The target is a gammaproteobacterial protein containing a HicB-like antitoxin domain.

Target sequence: MRYPVALHTDDGKSFGVTVPDIPGCFSAGESEDEALDNAREAILGHLELLAEAGEEIPSALPISDHRHNPDLEGAIWGFVEVDVAPFLGKAEKINITVPSLVLRRIDRYVQSHPEEARSRSAFLTEAALERMHKSHPGDLGL

Starting nanobody, numbered sequentially along the chain: QVQLVESGGGLVQVGGSLRLSCVVSGSKFSLAVVGWYRQAPGKRREMVADIFALGRTKYAGSVKGRFTISRDNAKKTSYLQMNNVKPEDTGVYYCRLIYPRIYWGQGTQVTVSS

Folding the sequences together gives this model.
Amino acid sequence: MRYPVALHTDDGKSFGVTVPDIPGCFSAGESEDEALDNAREAILGHLELLAEAGEEIPSALPISDHRHNPDLEGAIWGFVEVDVAPFLGKAEKINITVPSLVLRRIDRYVQSHPEEARSRSAFLTEAALERMHKSHPGDLGL
Amino acid sequence: QVQLVESGGGLVQVGGSLRLSCVVSGSKFSLAVVGWYRQAPGKRREMVADIFALGRTKYAGSVKGRFTISRDNAKKTSYLQMNNVKPEDTGVYYCRLIYPRIYWGQGTQVTVSS
């Protein structure tokens, strides 16, 4: 999952990082690269605690959803990509019925876009999360 | 205006204990990352400990097992419990807050005597 991050600096030497989709997730560093590396660690640590508590992990929203937040004014926008699969719970095998032409399109898409999804199951999981967020964005933090 | 006020510094003997406090005003303390940093004379300021909003902690290797960072969200206060102190722990201890900007306190002096 690719989380947008907002970098701030007052002196060009120390950088604060905010992860707007994960309340309470901040980091800092003495360079952009260090601050982003620390942000990745902060995200993983935060998601681990949410998973241990049985809480859902936050979805990543586009930068456009955060762009005019006054708390993030003057930010340099970037992204931090993390593998969230460890924090979604144990994998369960289920049986589902999917129209065969749709399934073939999914398989073809996965084969041609390995950077987006590594498997049919990964594709379906990500698509379901995105659809639920798009339909009911408030359900993640009413 | 975010303000951080450290207290609890002073003179402590080698092997002794000291508790530092950082009271924060002007922020949503419960969502912030709070940390303690120290600076010895002629050295750069270094990380000692951080505590994250959900209670996850990180420590410098030199203090792990001897120091404990904690937070009390109701009092908007972070504590650094320093046990089994060593001469190399001498320095000015600063509270740091991230929410979302970086804020520093004025520091409190800790002097470890032999």

All structures and effects described here are computational predictions, and none has been confirmed by experiment.

## Variant 1

Leu31Gln + Ile98Tyr is far inferior by the score to the starting design, which serves as the reference. In CDR1, Gln31 keeps target Gly24 but loses Pro23. In CDR3, Ile98 lies against target Phe26 and Ser27, whereas Tyr98 reaches His8 and Thr18 with hydrogen bonds. The binder shifts and loses contacts elsewhere, suggesting that the ring is difficult to accommodate.

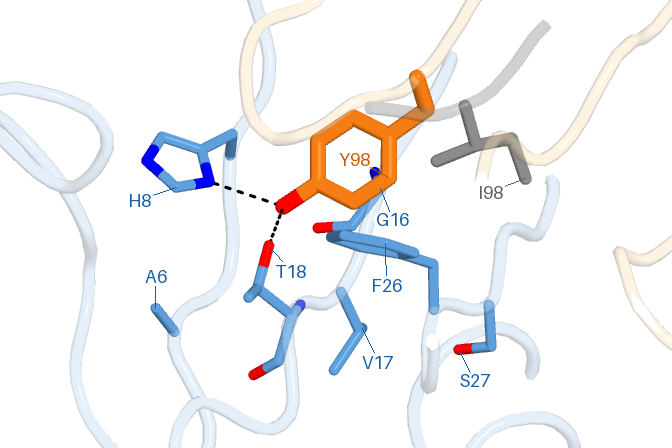
Ile98Tyr near target His8, Thr18 and Phe26, with the old side chain gray, the new one orange and target residues blue. Only one of the repeated predictions is pictured each time, with dashes for its possible hydrogen bonds; the discussion ignores those that don't recur across predictions.

## Variant 2

Phe52His + Ile102Thr is predicted to be very harmful. In the reference, Phe52 of CDR2 grazes target Phe26 and Ala42, and Ile102 of CDR3 rests on Ser14 and Gly16. Both replacements are more polar, but without a reliable model of the complex, neither can be singled out.

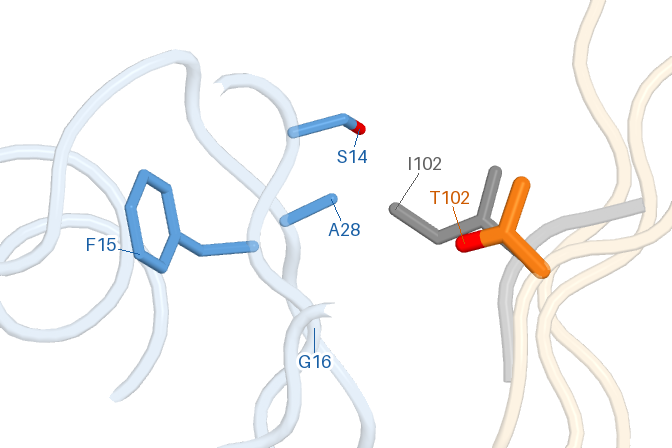
Ile102Thr beside target Ser14, Phe15 and Gly16.

## Variant 3

Leu54Phe + Ile98Val is expected to be a much weaker binder. Leu54 of CDR2 meets the target helix at His46, Leu49 and Leu50, and the more rigid phenylalanine misses Leu50. The shorter Val98 only brushes target Phe26 and Ser27, while binder Leu31 loses target Pro23. Packing thus thins at several sites.

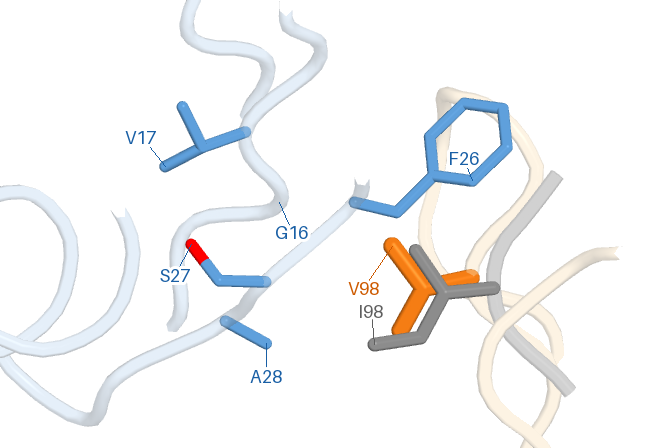
Ile98Val near target Phe26 and Ser27.

## Variant 4

By the score, Arg96Asn + Tyr99Trp is far inferior. Asn96 lacks the faint contact of Arg96 with target Ala28, and Trp99, like the tyrosine, lies on target Phe26. These CDR3 changes coincide with binder Leu31 leaving target Pro23 and Gly24, so the cost may be indirect.

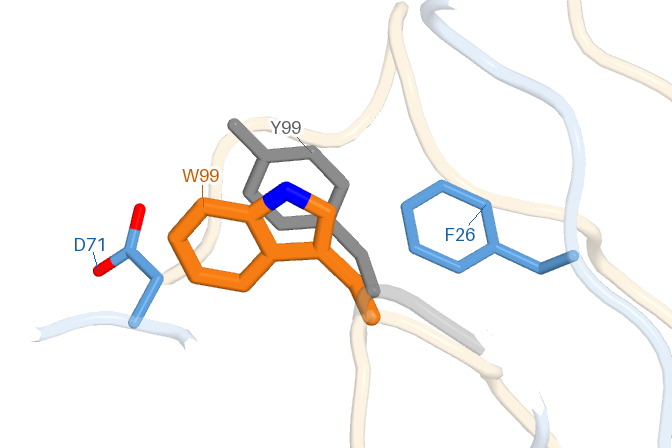
Tyr99Trp with target Phe26 and Asp71.

## Variant 5

Leu54Lys + Ile102Gly is predicted to do great harm, and the complex cannot be modelled with confidence. It places a charge where Leu54 meets target Leu49 and Leu50, and removes the side chain covering target Ser14 and Gly16. Either could be responsible.

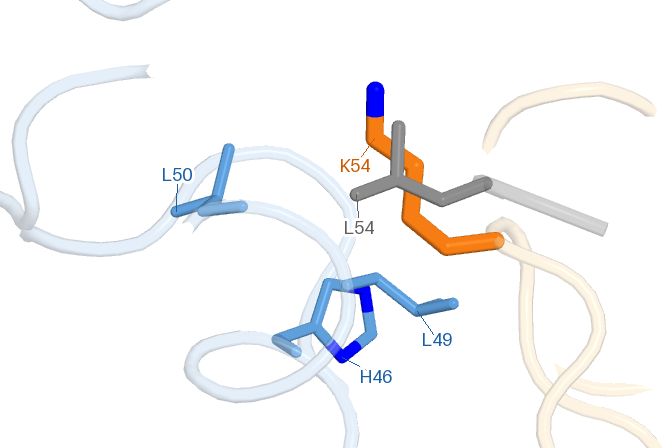
Leu54Lys beside target His46, Leu49 and Leu50.

## Variant 6

Arg56Trp + Pro100Gly is superior by the score and becomes the reference. In CDR2, Arg56 forms a salt bridge with target Glu41 and touches Gly45. Trp56 trades that bridge for packing across Glu41, Ala42, Gly45 and Leu49, where the small alanine and glycine plausibly leave room for a flat ring. In CDR3, Gly100 largely gives up the proline's contact with target Thr18 and Phe26, although its flexibility may help the loop settle.

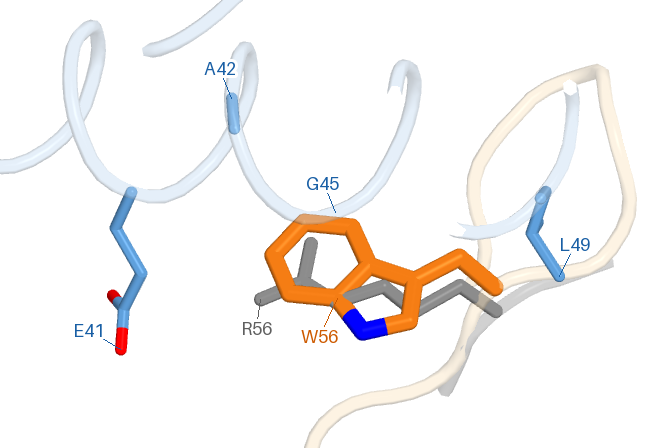
Arg56Trp with target Glu41, Ala42, Gly45 and Leu49.

## Variant 7

A much weaker binder is expected from Trp56Arg + Arg101Gly, which yields no dependable pose. It removes both the tryptophan on the target helix and the CDR3 arginine that rests on target His8 and pairs with Asp10. Losing two separate anchors may explain the size of the drop.

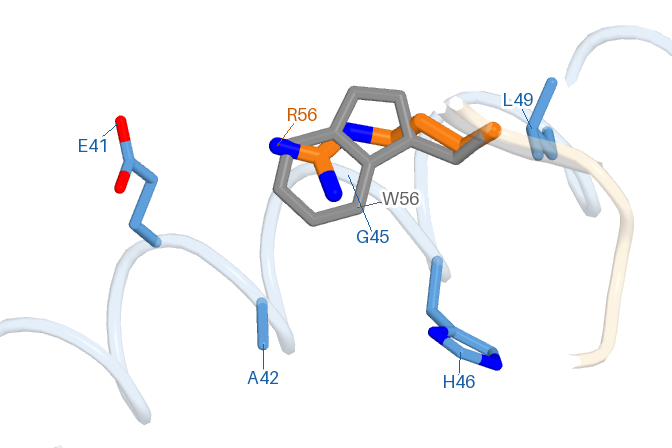
Trp56Arg, laid onto the reference pose, near target Glu41, Gly45 and Leu49.

## Variant 8

Leu31Thr + Leu54Ser is predicted to be harmless, without improving on the reference, and is not retained. Thr31 loosens the contact with target Gly24. Ser54 exchanges packing on target His46, Leu49 and Leu50 for a hydrogen bond to His46, and binder Tyr99 gains one to target Asp71. The polar contacts may offset the lost hydrophobic surface.

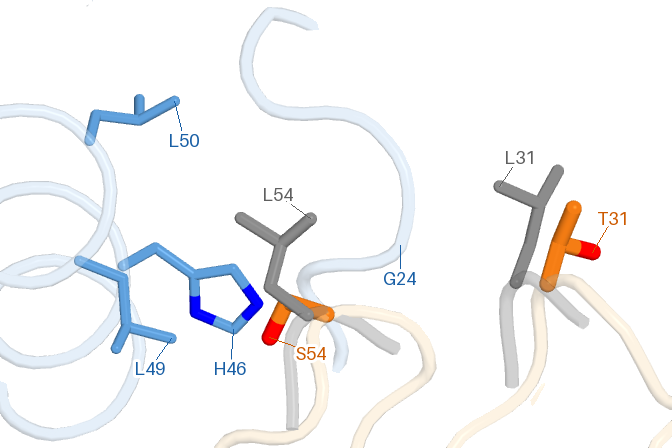
Leu54Ser and Leu31Thr with target Gly24, His46, Leu49 and Leu50.

## Variant 9

Trp56Tyr + Gly100Pro scores as far inferior. Of the target residues under the tryptophan, Tyr56 retains only Gly45, so an aromatic ring alone does not reproduce the fit. Pro100 regains target Phe26 but stiffens the loop, and a new salt bridge from binder Arg44 to target Glu30 does not compensate.

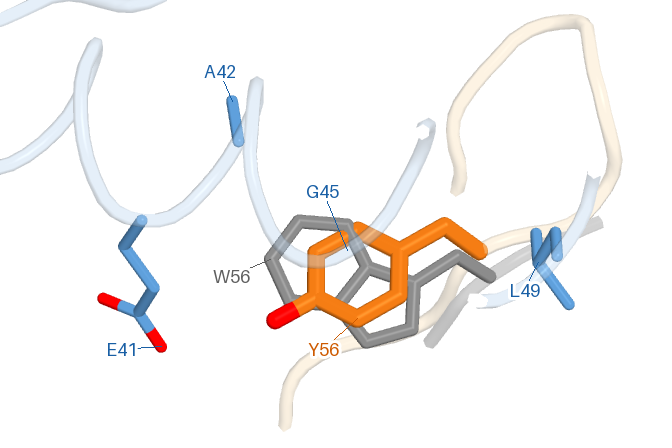
Trp56Tyr near target Glu41, Ala42, Gly45 and Leu49.

## Variant 10

Lys28Tyr + Arg101Ser is predicted to be harmful. In the reference, Lys28 of CDR1 pairs with target Asp71 and Arg101 with target Asp10. Tyr28 finds no stable partner, and Ser101 scarcely reaches His8 or Asp10. The loss of both salt bridges to these acidic loops is a likely cause.

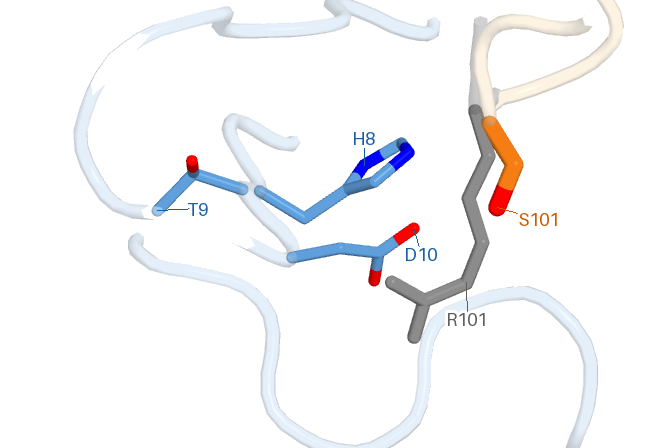
Arg101Ser beside target His8, Thr9 and Asp10.

## Variant 11

Leu31Glu + Phe52Ala is expected to be a stronger binder and is carried forward as the reference. Both positions lose packing: residue 31 on target Gly24, and residue 52 on target Ala42 and His46. However, binder Trp56 now reaches target His46, and Tyr99 forms a hydrogen bond to target Asp71. Removing the phenyl ring may let the tryptophan seat better, though the two mutations are not tested separately.

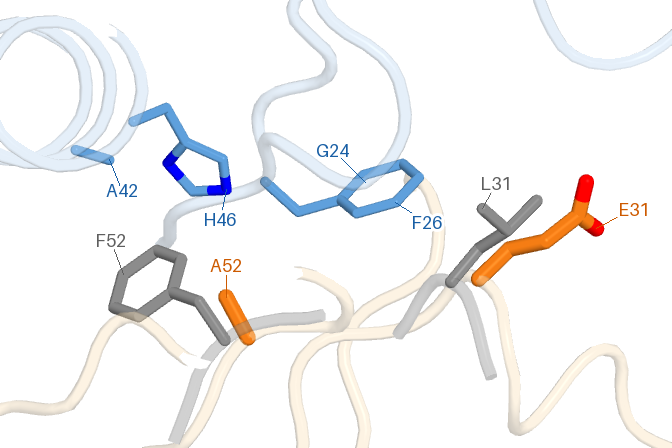
Phe52Ala and Leu31Glu with target Gly24, Phe26, Ala42 and His46.

## Variant 12

Ala32Val + Ile98Phe is far inferior by the score, and its placement on the target is uncertain. Ala32 of CDR1 lies just at target Phe26, while Ile98 sits on Phe26, Ser27 and Ala28. Enlarging both may crowd this strand, consistent with the poor result of the Tyr98 variant.

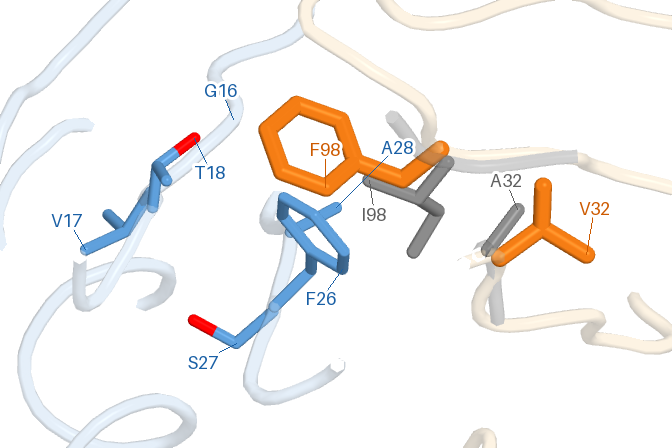
Ile98Phe and Ala32Val near target Phe26, Ser27 and Ala28.

## Variant 13

The prediction for Gly55Ala + Gly100Arg is harmful. Residue 55 of CDR2 remains marginal to target Leu49. Arg100, replacing a glycine with only light contacts, forms a salt bridge with target Asp71, but binder Tyr99 loses its hydrogen bond to that aspartate. The two may compete, or either glycine may be needed for loop shape.

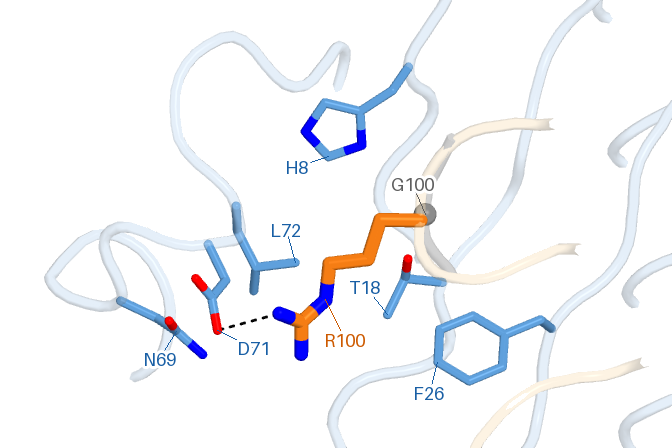
Gly100Arg near target Phe26, Asn69 and Asp71.

## Variant 14

Trp56Leu + Tyr99Val is expected to be a weaker binder. Leu56 keeps only target Gly45 from the broad footprint of the tryptophan. Val99 loses the hydrogen bond to target Asp71 and most contact with Phe26. These aliphatic side chains appear too small to replace the rings.

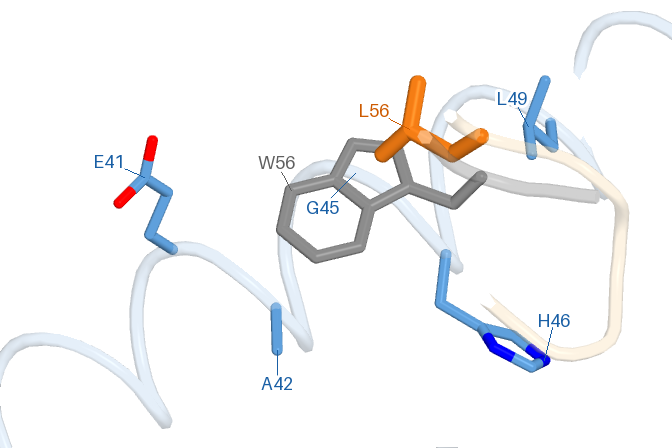
Trp56Leu with target Glu41, Gly45, His46 and Leu49.

## Variant 15

Val33Leu + Ile98Val is predicted to be helpful and gives the new reference. Residue 33 of CDR1 stays on target Phe26, as does Val98, which withdraws from Ser27 and Ala28. The contacts alone do not explain the gain, although one side chain growing as the other shrinks may improve the fit around Phe26. Val98 also occurs in unfavorable variant 3, so its effect may depend on context.

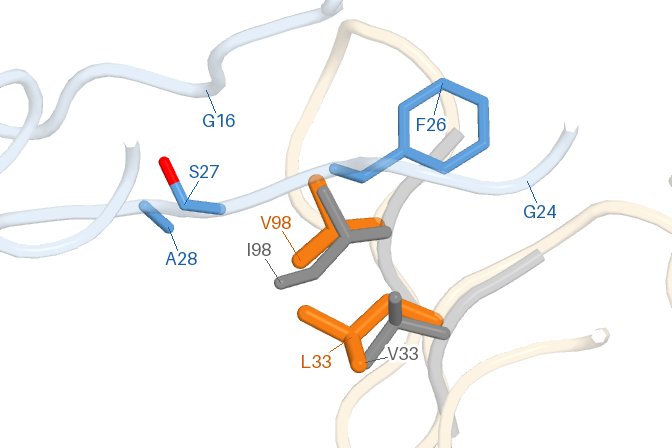
Ile98Val and Val33Leu around target Phe26.

## Variant 16

Leu54Ser + Trp56Arg is inferior by the score. Ser54 loses target His46 and Leu50, while Arg56 touches Gly45 and Leu49 without recovering its salt bridge to Glu41. Because Ser54 is tolerated in variant 8, the loss of the tryptophan is the likelier cause.

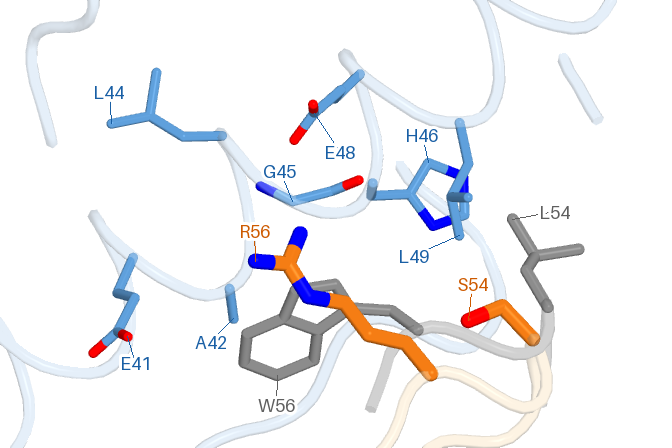
Trp56Arg and Leu54Ser along target Glu41, Gly45, His46 and Leu49.

## Variant 17

Leu54Ser + Arg101Tyr leaves the score essentially unchanged, and the reference stands. Ser54 again replaces the leucine's packing with a hydrogen bond to target His46. Tyr101 gives up the salt bridge to target Asp10 but lies across His8, Thr9 and Asp10, suggesting that coverage can substitute for charge here.

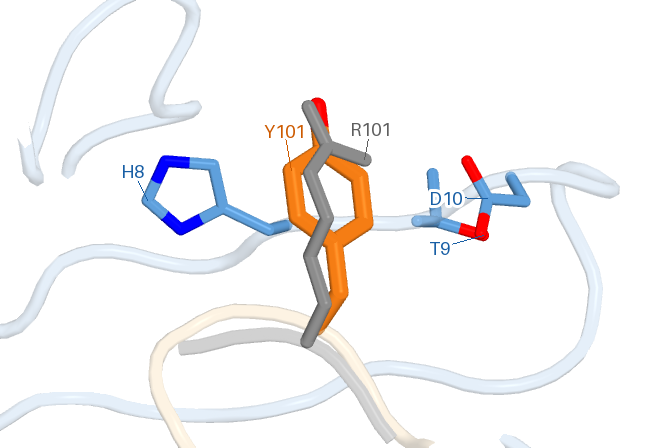
Arg101Tyr beside target His8, Thr9 and Asp10.

## Design and target preferences

The best design is variant 15, which carries Leu31Glu + Val33Leu + Phe52Ala + Arg56Trp + Ile98Val + Pro100Gly. It is far superior to the starting nanobody by the score, and its interface is modelled with confidence.

Final sequence: QVQLVESGGGLVQVGGSLRLSCVVSGSKFSEALVGWYRQAPGKRREMVADIAALGWTKYAGSVKGRFTISRDNAKKTSYLQMNNVKPEDTGVYYCRLVYGRIYWGQGTQVTVSS

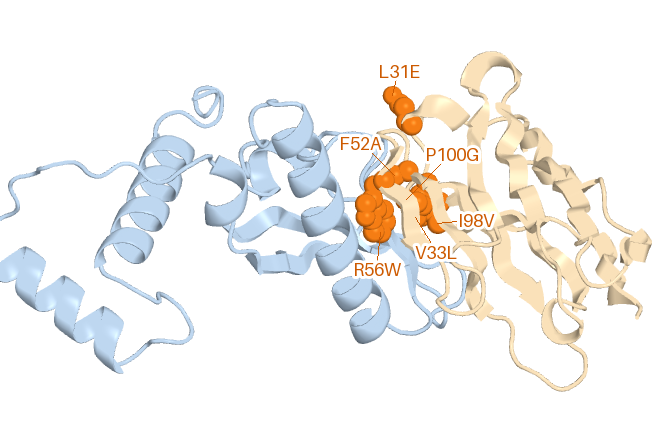
The final complex, with the target pale blue, the binder pale orange and side chains that differ from the start as orange spheres.

The predictions favor a broad tryptophan at binder position 56, covering target Glu41, Ala42, Gly45 and His46, with a small residue at 52 and Lys58 pairing with Glu41. Target Phe26 is best surrounded by aliphatic residues at 33 and 98 and by Tyr99, which also bonds to target Asp71. Glycine is favored at 100, and Ile102 covers target Ser14 to Gly16. At the acidic loops, Lys28 pairs with target Asp71, while position 101 accepts arginine or tyrosine against target His8 and Asp10. Position 54 tolerates leucine or serine, and position 31 need not be hydrophobic.

Since all mutations come in pairs, individual preferences remain inferences. With that reservation, the predictions argue against rings at 98, phenylalanine or lysine at 54, replacing Trp56 or Tyr99, and shortening the side chains at 101 or 102.